Biochemist: The target is the double-stranded RNA-binding domain of Phocaeicola vulgatus ribonuclease 3: NFKSKLIEWSQKNRFEVTFELITQSHDQGYNPTFESEVLVEGISGGKGTGYSKKESQQMAARVALGKIKN

The starting binder is a nanobody: EVQLVESGGGLVQPGGSLRLSCAASGFTVSSYIMSWVRQAPGKGLEWIGRISLIGNTLYNPSLESLVTISRDNSKNTLYLQMNSLRAEDTATYYCARSKEGVFSVGNFYDMDVWGQGTTVTVSS

Co-folded model of the target and the binder:
């Protein structure tokens, strides 16, 4: 679970993390898509899309995890 | 021009306390991850701790009981409070600014602005 892994990392590092819904799209079909952004201390960690808000948050978290250096 | 200037170093007896200051100019301290780092004579750099944009602190576990980092945004100044000082705490103390982002924590190469340091000598 990408969202849970990012939250665990943020707790270890004492960073604040928030997720924001950016868009909900209906362009070519009738199945909505969702775009979410994750912010770490107000700095964008990335964006993700999905067919639910939860999935879009998971994808945003995956992008942020990819930026983390150990 | 961006600058960090440390002050407050000096001679202190074992068991004593000292507060170091780090005055910033050319940028807002609360917009960056700010760290304290020290270097004992003949040794490498040792990270002491950092303060996040919103004010959360994280410390080197070996030093956590001895140090407190704080920030006064109205004075654009970072502080390091040190207590129960020992001879091994003799060092030059630096404050440093991390580059943009929070994703490279604990990486000295991510620190792009350093002060010239202030020297603390713990001796009887």
């Amino acid at each position: 679970n990408f969202k849970s892994k990012l939250i665990e990392w943020s707790q270890k590092n004492r960073f604040e993390v928030t997720f924001e819904l950016i868009t909900q799209s209906h362009d070519q079909g009738y199945n909505p898509t969702f775009e979410s952004e994750v912010l770490v201390e107000g700095i964008s960690g990335g964006k993700g899309t999905g067919y639910s808000k939860k999935e879009s948050q998971q994808m945003a978290a995956r992008v942020a995890l990819g930026k983390i250096k150990n | 021009e961006v600058q960090l200037v440390e002050s407050g170093g000096g001679l202190v007896q074992p068991g004593g306390s000292l507060r170091l200051s780090c005055a910033a100019s050319g940028f807002t301290v609360s917009s960056y991850i700010m760290s304290w780092v020290r270097q004992a004579p003949g040794k490498g750099l040792e990270w002491i701790g950092r303060i996040s944009l919103i004010g959360n602190t994280l410390y080197n576990p070996s030093l956590e009981s001895l140090v407190t980092i704080s920030r006064d945004n109205s004075k654009n100044t970072l502080y390091l409070q040190m207590n129960s000082l020992r001879a091994e705490d003799t060092a030059t103390y630096y404050c440093a600014r991390s580059k943009e982002g929070v994703f490279s924590v604990g990486n000295f190469y991510d620190m792009d602005v350093w002060g010239q340091g202030t020297t603390v000598t713990v001796s009887s």

How does it sit?

Structural biologist: Every structure and outcome here is computed rather than measured. Numbering each chain sequentially, the binder's CDR2 loop meets target residues N13 to E16, plus E41 and I43. In its CDR3 loop, V102 and V105 rest on target F15, while F103 lies against target W9, V40, G45, K67 and I68.

Biochemist: Binder S52 touches target F15 and hydrogen-bonds to target E41; the backbone of binder T57 bonds to target R14. Does the S52R, T57Y mutant bind more tightly?

Structural biologist: No, predicted binding is weaker, and no reliable pose emerges. Arginine may crowd the serine's site, but the swaps aren't separated.

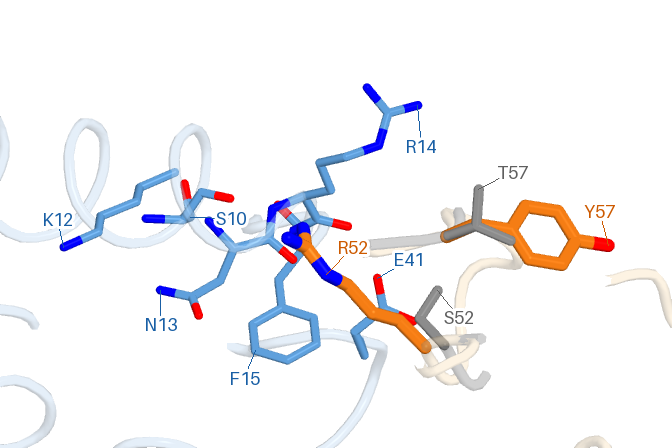
S52R and T57Y overlaid on the earlier pose near target R14, F15 and E41, with old side chains gray, new ones orange and target residues blue. Only one of the repeated predictions is pictured each time, with dashes for its possible hydrogen bonds; the description keeps to bonds found in a majority of the models.

Biochemist: Binder L53 contacts target E41 and I43, G101 grazes target I43, and V105 meets target F15. Do L53S, G101I and V105L make it stickier?

Structural biologist: No, it is predicted to be less sticky, and its placement is uncertain. Lost leucine packing or added CDR3 bulk could be responsible.

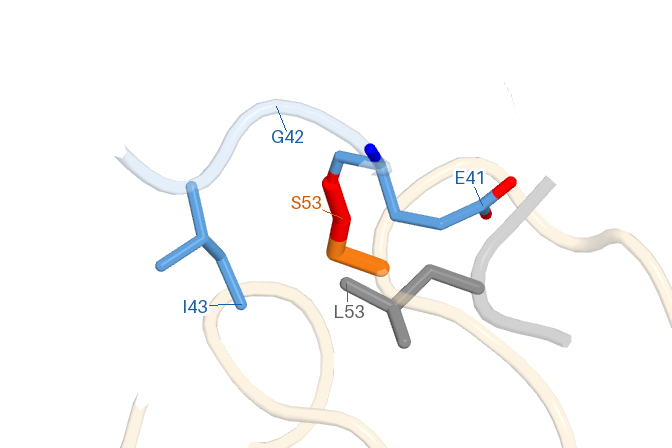
L53S beside target E41, G42 and I43.

Biochemist: Binder R50 hydrogen-bonds to target N13, I54 lies against target E16 and E41, and F103 covers the patch around target V40. Would you expect R50P, I54A and F103L to destabilise the complex?

Structural biologist: Yes, it is likely destabilised. The new contacts are unclear, but all three side chains shrink, and proline cannot donate arginine's hydrogen bonds.

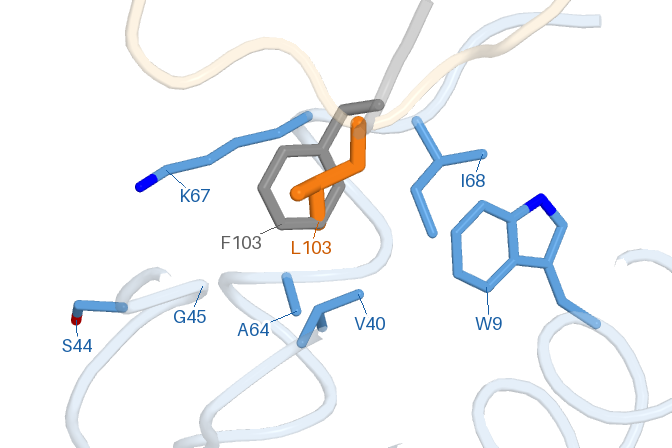
F103L near target W9, V40 and I68.

Biochemist: R50K, F103M and V105Y alter contacts with target N13, the V40 patch and F15, respectively. Is binding tighter?

Structural biologist: No, it is computed to be weaker, without a dependable pose. Lysine's shorter reach, methionine's lack of a ring or tyrosine's bulk might each contribute.

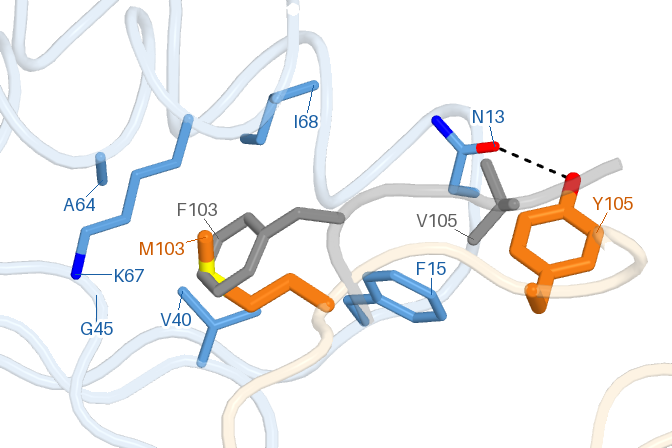
F103M and V105Y near target F15, V40 and I68.

Biochemist: Does pairing T57Y, beside target R14, with F103S, on the V40 patch, make the binder stickier?

Structural biologist: No, far less sticky in the prediction, with no settled placement. Small, polar serine probably cannot replace the ring's packing, though tyrosine may also cost something.

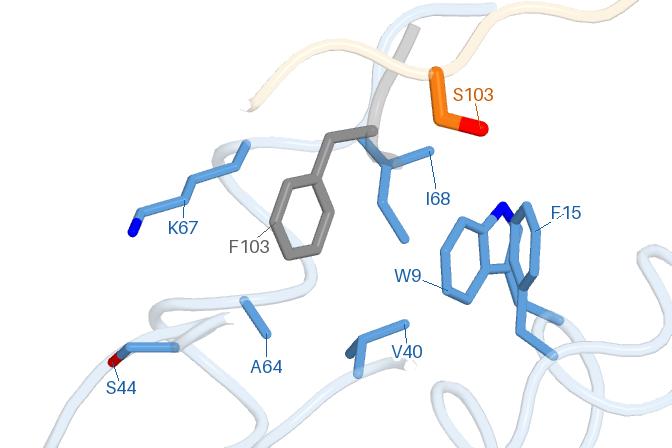
F103S overlaid on the earlier pose near target W9, V40 and I68.

Biochemist: Would F103S alone, removing that ring from the patch, destabilise the complex?

Structural biologist: Yes, it is likely destabilised. The pose is again uncertain, but this isolates the ring's value, presumably hydrophobic burial. The milder loss suggests T57Y added harm in the pair.

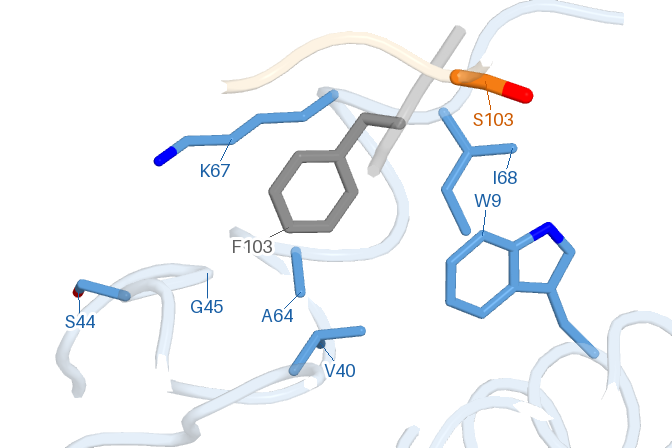
F103S overlaid on the earlier pose near target V40, G45 and K67.

Biochemist: T57K changes the residue whose backbone bonds to target R14. Does this mutant bind more tightly?

Structural biologist: No, predicted binding is essentially unchanged. Lysine only brushes target R14, so that bond may contribute little. The start remains the running best.

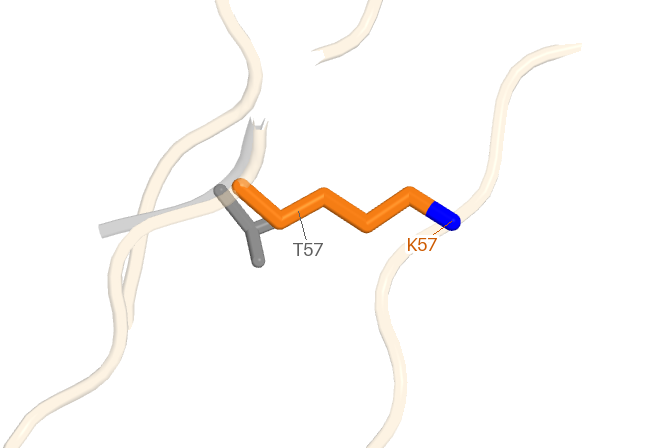
T57K, with no target residue close enough to draw.

Biochemist: Binder N56 hydrogen-bonds to target R14's backbone, G101 skims target I43, and F103 covers the V40 patch. Do N56Y, G101V and F103E make it stickier?

Structural biologist: No, it is modelled as less sticky, with no trustworthy pose. Glutamate's charge on a largely hydrophobic surface is a plausible cause, though not isolated.

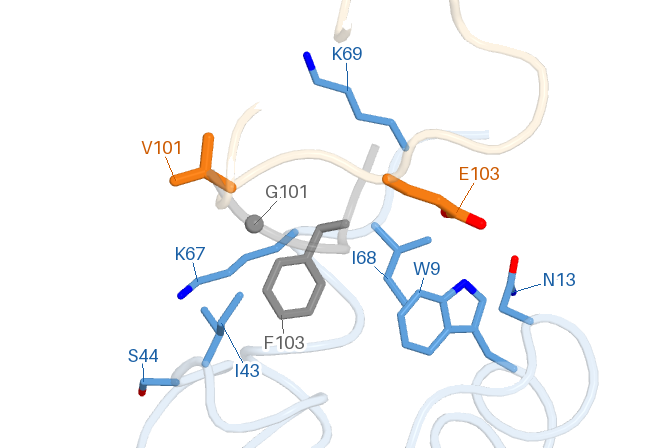
F103E and G101V overlaid on the earlier pose near target W9, I43 and I68.

Biochemist: Binder S52 and the backbone of I54 both bond to target E41. Would S52K with I54N destabilise the complex?

Structural biologist: Yes, it is likely destabilised, and the contacts are unresolved. Lysine could complement the glutamate but may not fit, while asparagine may pack less well than isoleucine.

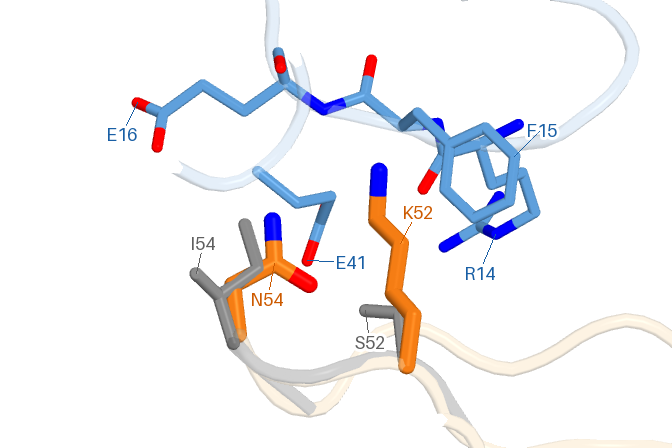
S52K and I54N overlaid on the earlier pose near target E16 and E41.

Biochemist: S52H and L53K also replace two partners of target E41. Is binding tighter?

Structural biologist: No, predicted binding is far weaker, with no convincing pose. Histidine may crowd the site, lysine may suit it poorly, or both.

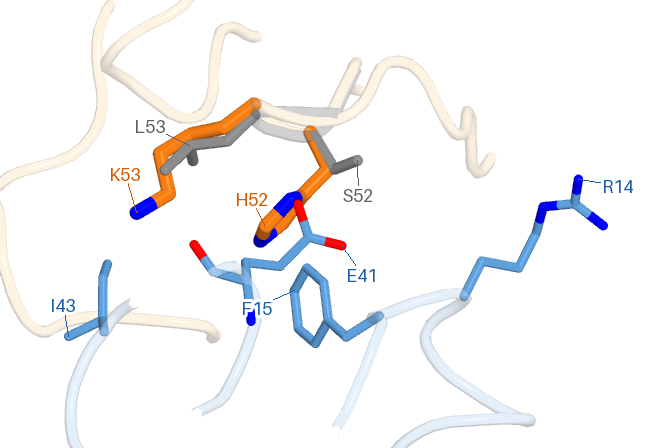
S52H and L53K overlaid on the earlier pose near target F15, E41 and I43.

Biochemist: Binder G101 just reaches target I43. Does G101N make it stickier?

Structural biologist: Yes, it is predicted to be stickier and becomes the running best. Asparagine still only grazes target I43, so the contacts don't explain the gain. Replacing flexible glycine might steady the loop.

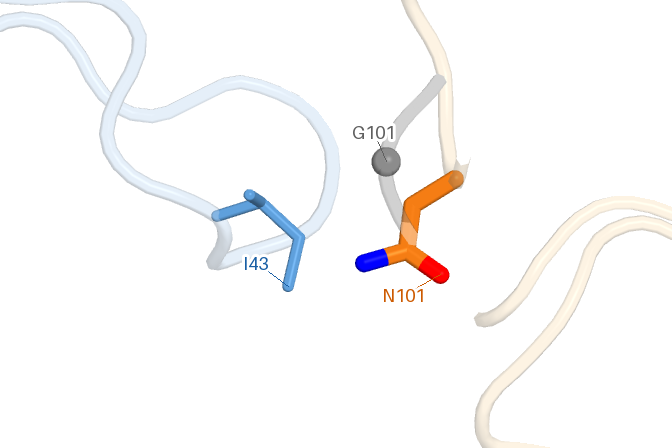
G101N beside target I43.

Biochemist: Would N56Y, replacing the asparagine bonded to target R14's backbone, destabilise the complex?

Structural biologist: No, stability likely stays the same, so the binder keeps N56. Tyrosine loses the bond but lies against target R14, F15 and E16, perhaps an even trade.

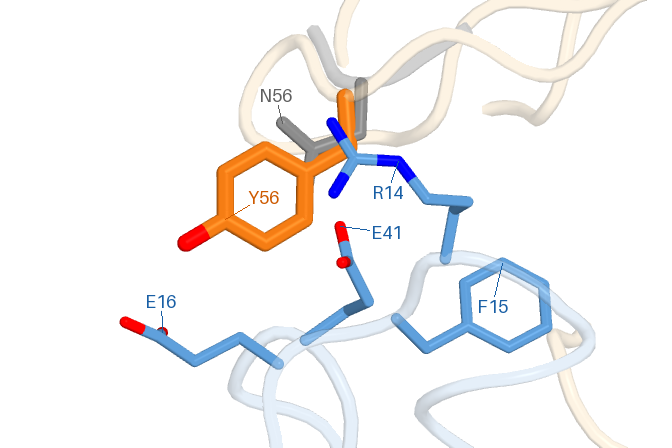
N56Y beside target R14, F15 and E16.

Biochemist: Binder F103 covers the V40 patch and pairs backbones with target K69; D110 has no lasting contact. Do F103Y and D110Y tighten binding?

Structural biologist: Yes, predicted binding is tighter, and both join G101N in the running best. Binder Y103 adds contacts with target W9 and A64 and a backbone bond to target K67. Binder Y110, V102 and S104 gather against target K69, although CDR2 trades away some contacts. CDR3 seems better seated, but this mutant cannot apportion the credit.

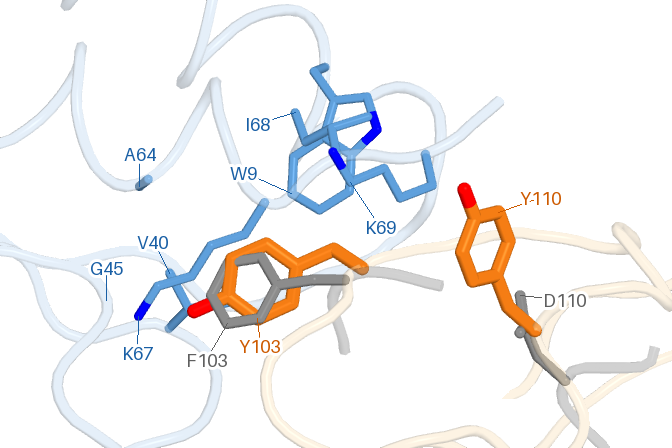
F103Y and D110Y near target W9, A64, K67 and K69.

Biochemist: Binder S52 now touches and hydrogen-bonds to target E41. Does S52Y make it stickier?

Structural biologist: No, far less sticky by prediction, with no clear placement. This single swap echoes the mutants carrying arginine, lysine or histidine there, suggesting room for only a small residue.

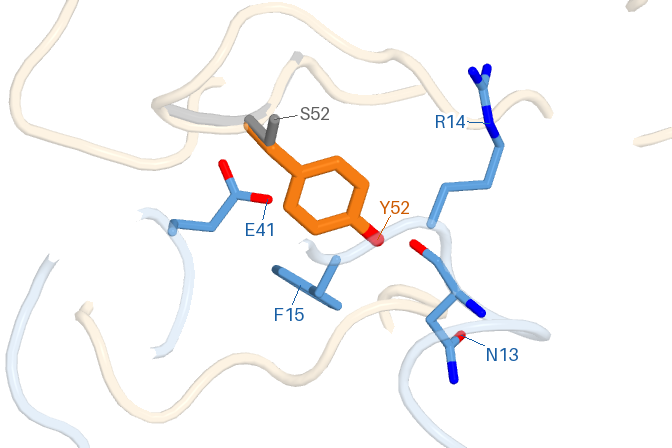
S52Y overlaid on the earlier pose near target F15 and E41.

Biochemist: Binder Y110 leans on target K69. Would reverting it with Y110D destabilise the complex?

Structural biologist: Yes, a large destabilisation is expected. Binder positions 110 and 102 lose target K69, and Y103 loses target A64 and its bond to target K67. Aspartate might seem a natural partner for lysine, but a ring against lysine's hydrocarbon stem apparently supports the loop better.

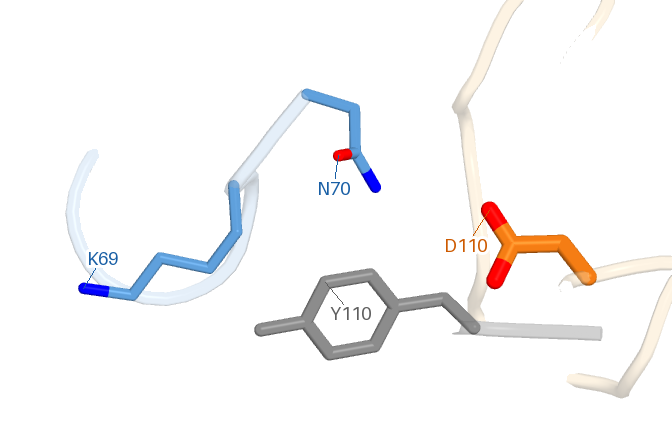
Y110D near target K69 and N70.

Biochemist: Binder I54 contacts target E16 and E41, while S104 and Y110 contact target K69. Does the I54T, S104G, Y110D mutant bind more tightly?

Structural biologist: No, computed binding is weaker. Threonine adds a hydrogen bond to target E41, but packing around target K69 largely disappears. The loss is smaller than with Y110D alone, so I54T or S104G may partly compensate.

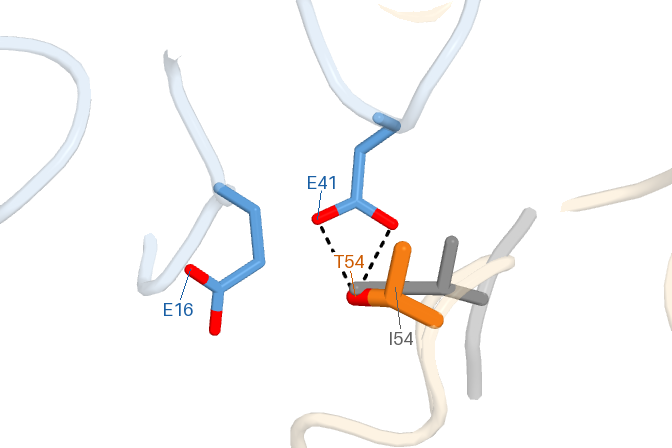
I54T beside target E16 and E41.

Biochemist: Binder L53 rests against target E41 and bonds to it through the backbone. Does L53K make it stickier?

Structural biologist: No, it is modelled as far less sticky. Lysine scarcely reaches target E41 and I43, and binder V105 loses target F15. Close fit seems to matter more here than opposite charge.

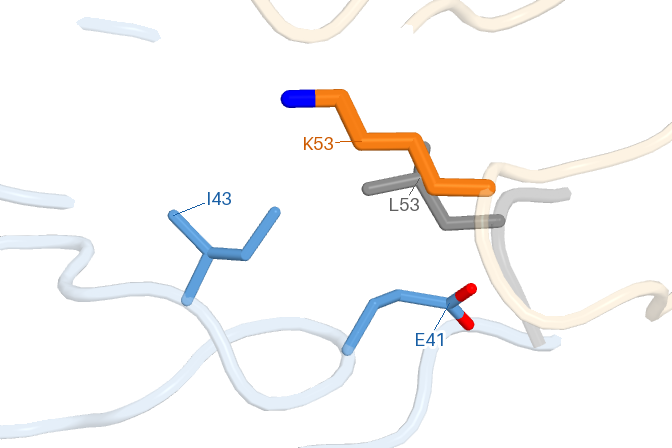
L53K near target E41 and I43.

Biochemist: Binder L58 lies against target N13 and R14. Would L58A destabilise the complex?

Structural biologist: Yes, likely by a lot. Alanine retains only target R14, and binder L53 and I54 lose their backbone bonds to target E41. New links from binder N56 to target E41 and binder E64 to target R14 don't compensate. Leucine's bulk may hold CDR2 in position.

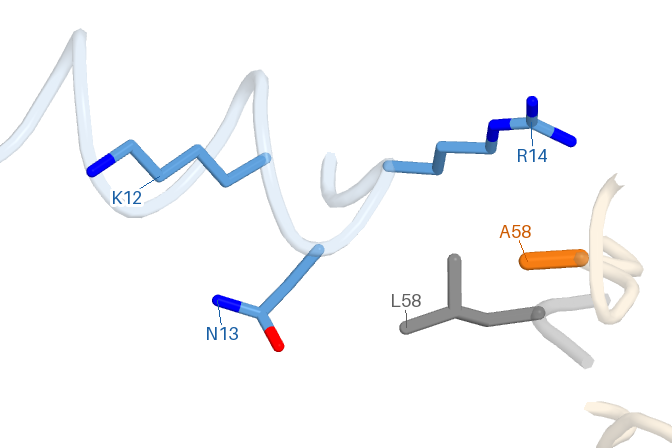
L58A near target K12, N13 and R14.

Biochemist: Binder L53 and I54 make backbone bonds to target E41, and T57 makes one to target R14. Do L53P, I54K and T57D tighten binding?

Structural biologist: Yes, predicted binding is tighter, making this the running best. Binder P53 loses its bond but nestles against target E41 and I43. K54 retains isoleucine's contacts, bringing positive charge near target E16 and E41. D57 keeps its backbone bond and adds a salt bridge to target R14, and binder N56 bonds to target E41. Charge matching and a stiffer loop may help, but no swap is isolated.

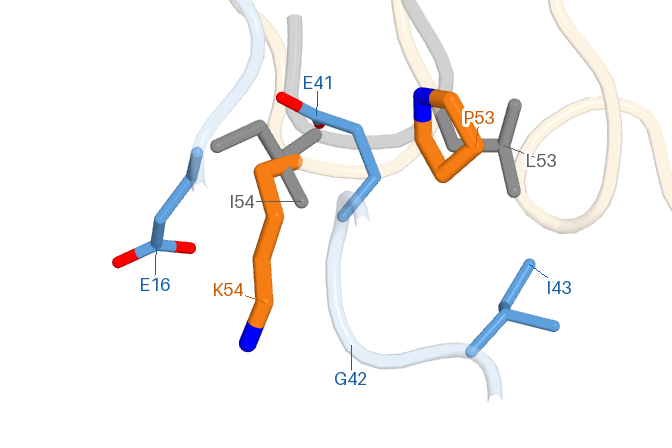
I54K and L53P near target E16, E41 and I43.

Biochemist: Which design ranks best overall?

Structural biologist: The one carrying L53P, I54K, T57D, G101N, F103Y and D110Y, which ranks far above the start and has a confidently predicted interface: EVQLVESGGGLVQPGGSLRLSCAASGFTVSSYIMSWVRQAPGKGLEWIGRISPKGNDLYNPSLESLVTISRDNSKNTLYLQMNSLRAEDTATYYCARSKENVYSVGNFYYMDVWGQGTTVTVSS

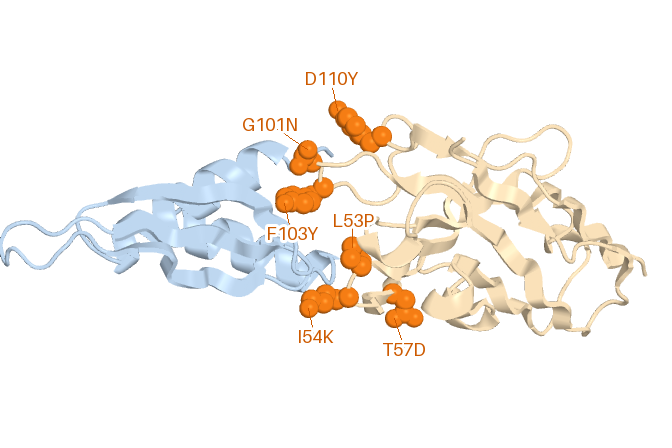
The whole final complex, with the target pale blue, the binder pale orange and side chains that differ from the start as orange spheres.

Biochemist: What does this target want from a binder?

Structural biologist: In CDR3, the predictions favor an aromatic ring at 103 against target W9, V40 and I68, tyrosine at 110 against target K69, and asparagine over glycine at 101. In CDR2, they favor a small hydrogen-bonding serine at 52 and nonpolar packing at 53, both facing target E41, and leucine at 58 against target N13 and R14. Lysine at 54 and aspartate at 57 complement nearby target charges, though their support comes only jointly with proline at 53. Binder R50 bonds to the target backbone but is never varied alone.

The predictions disfavor bulk at binder position 52, lysine at 53, trimming 58 to alanine, and losing either ring at 103 or 110. An opposite charge seems useful only where the packing survives.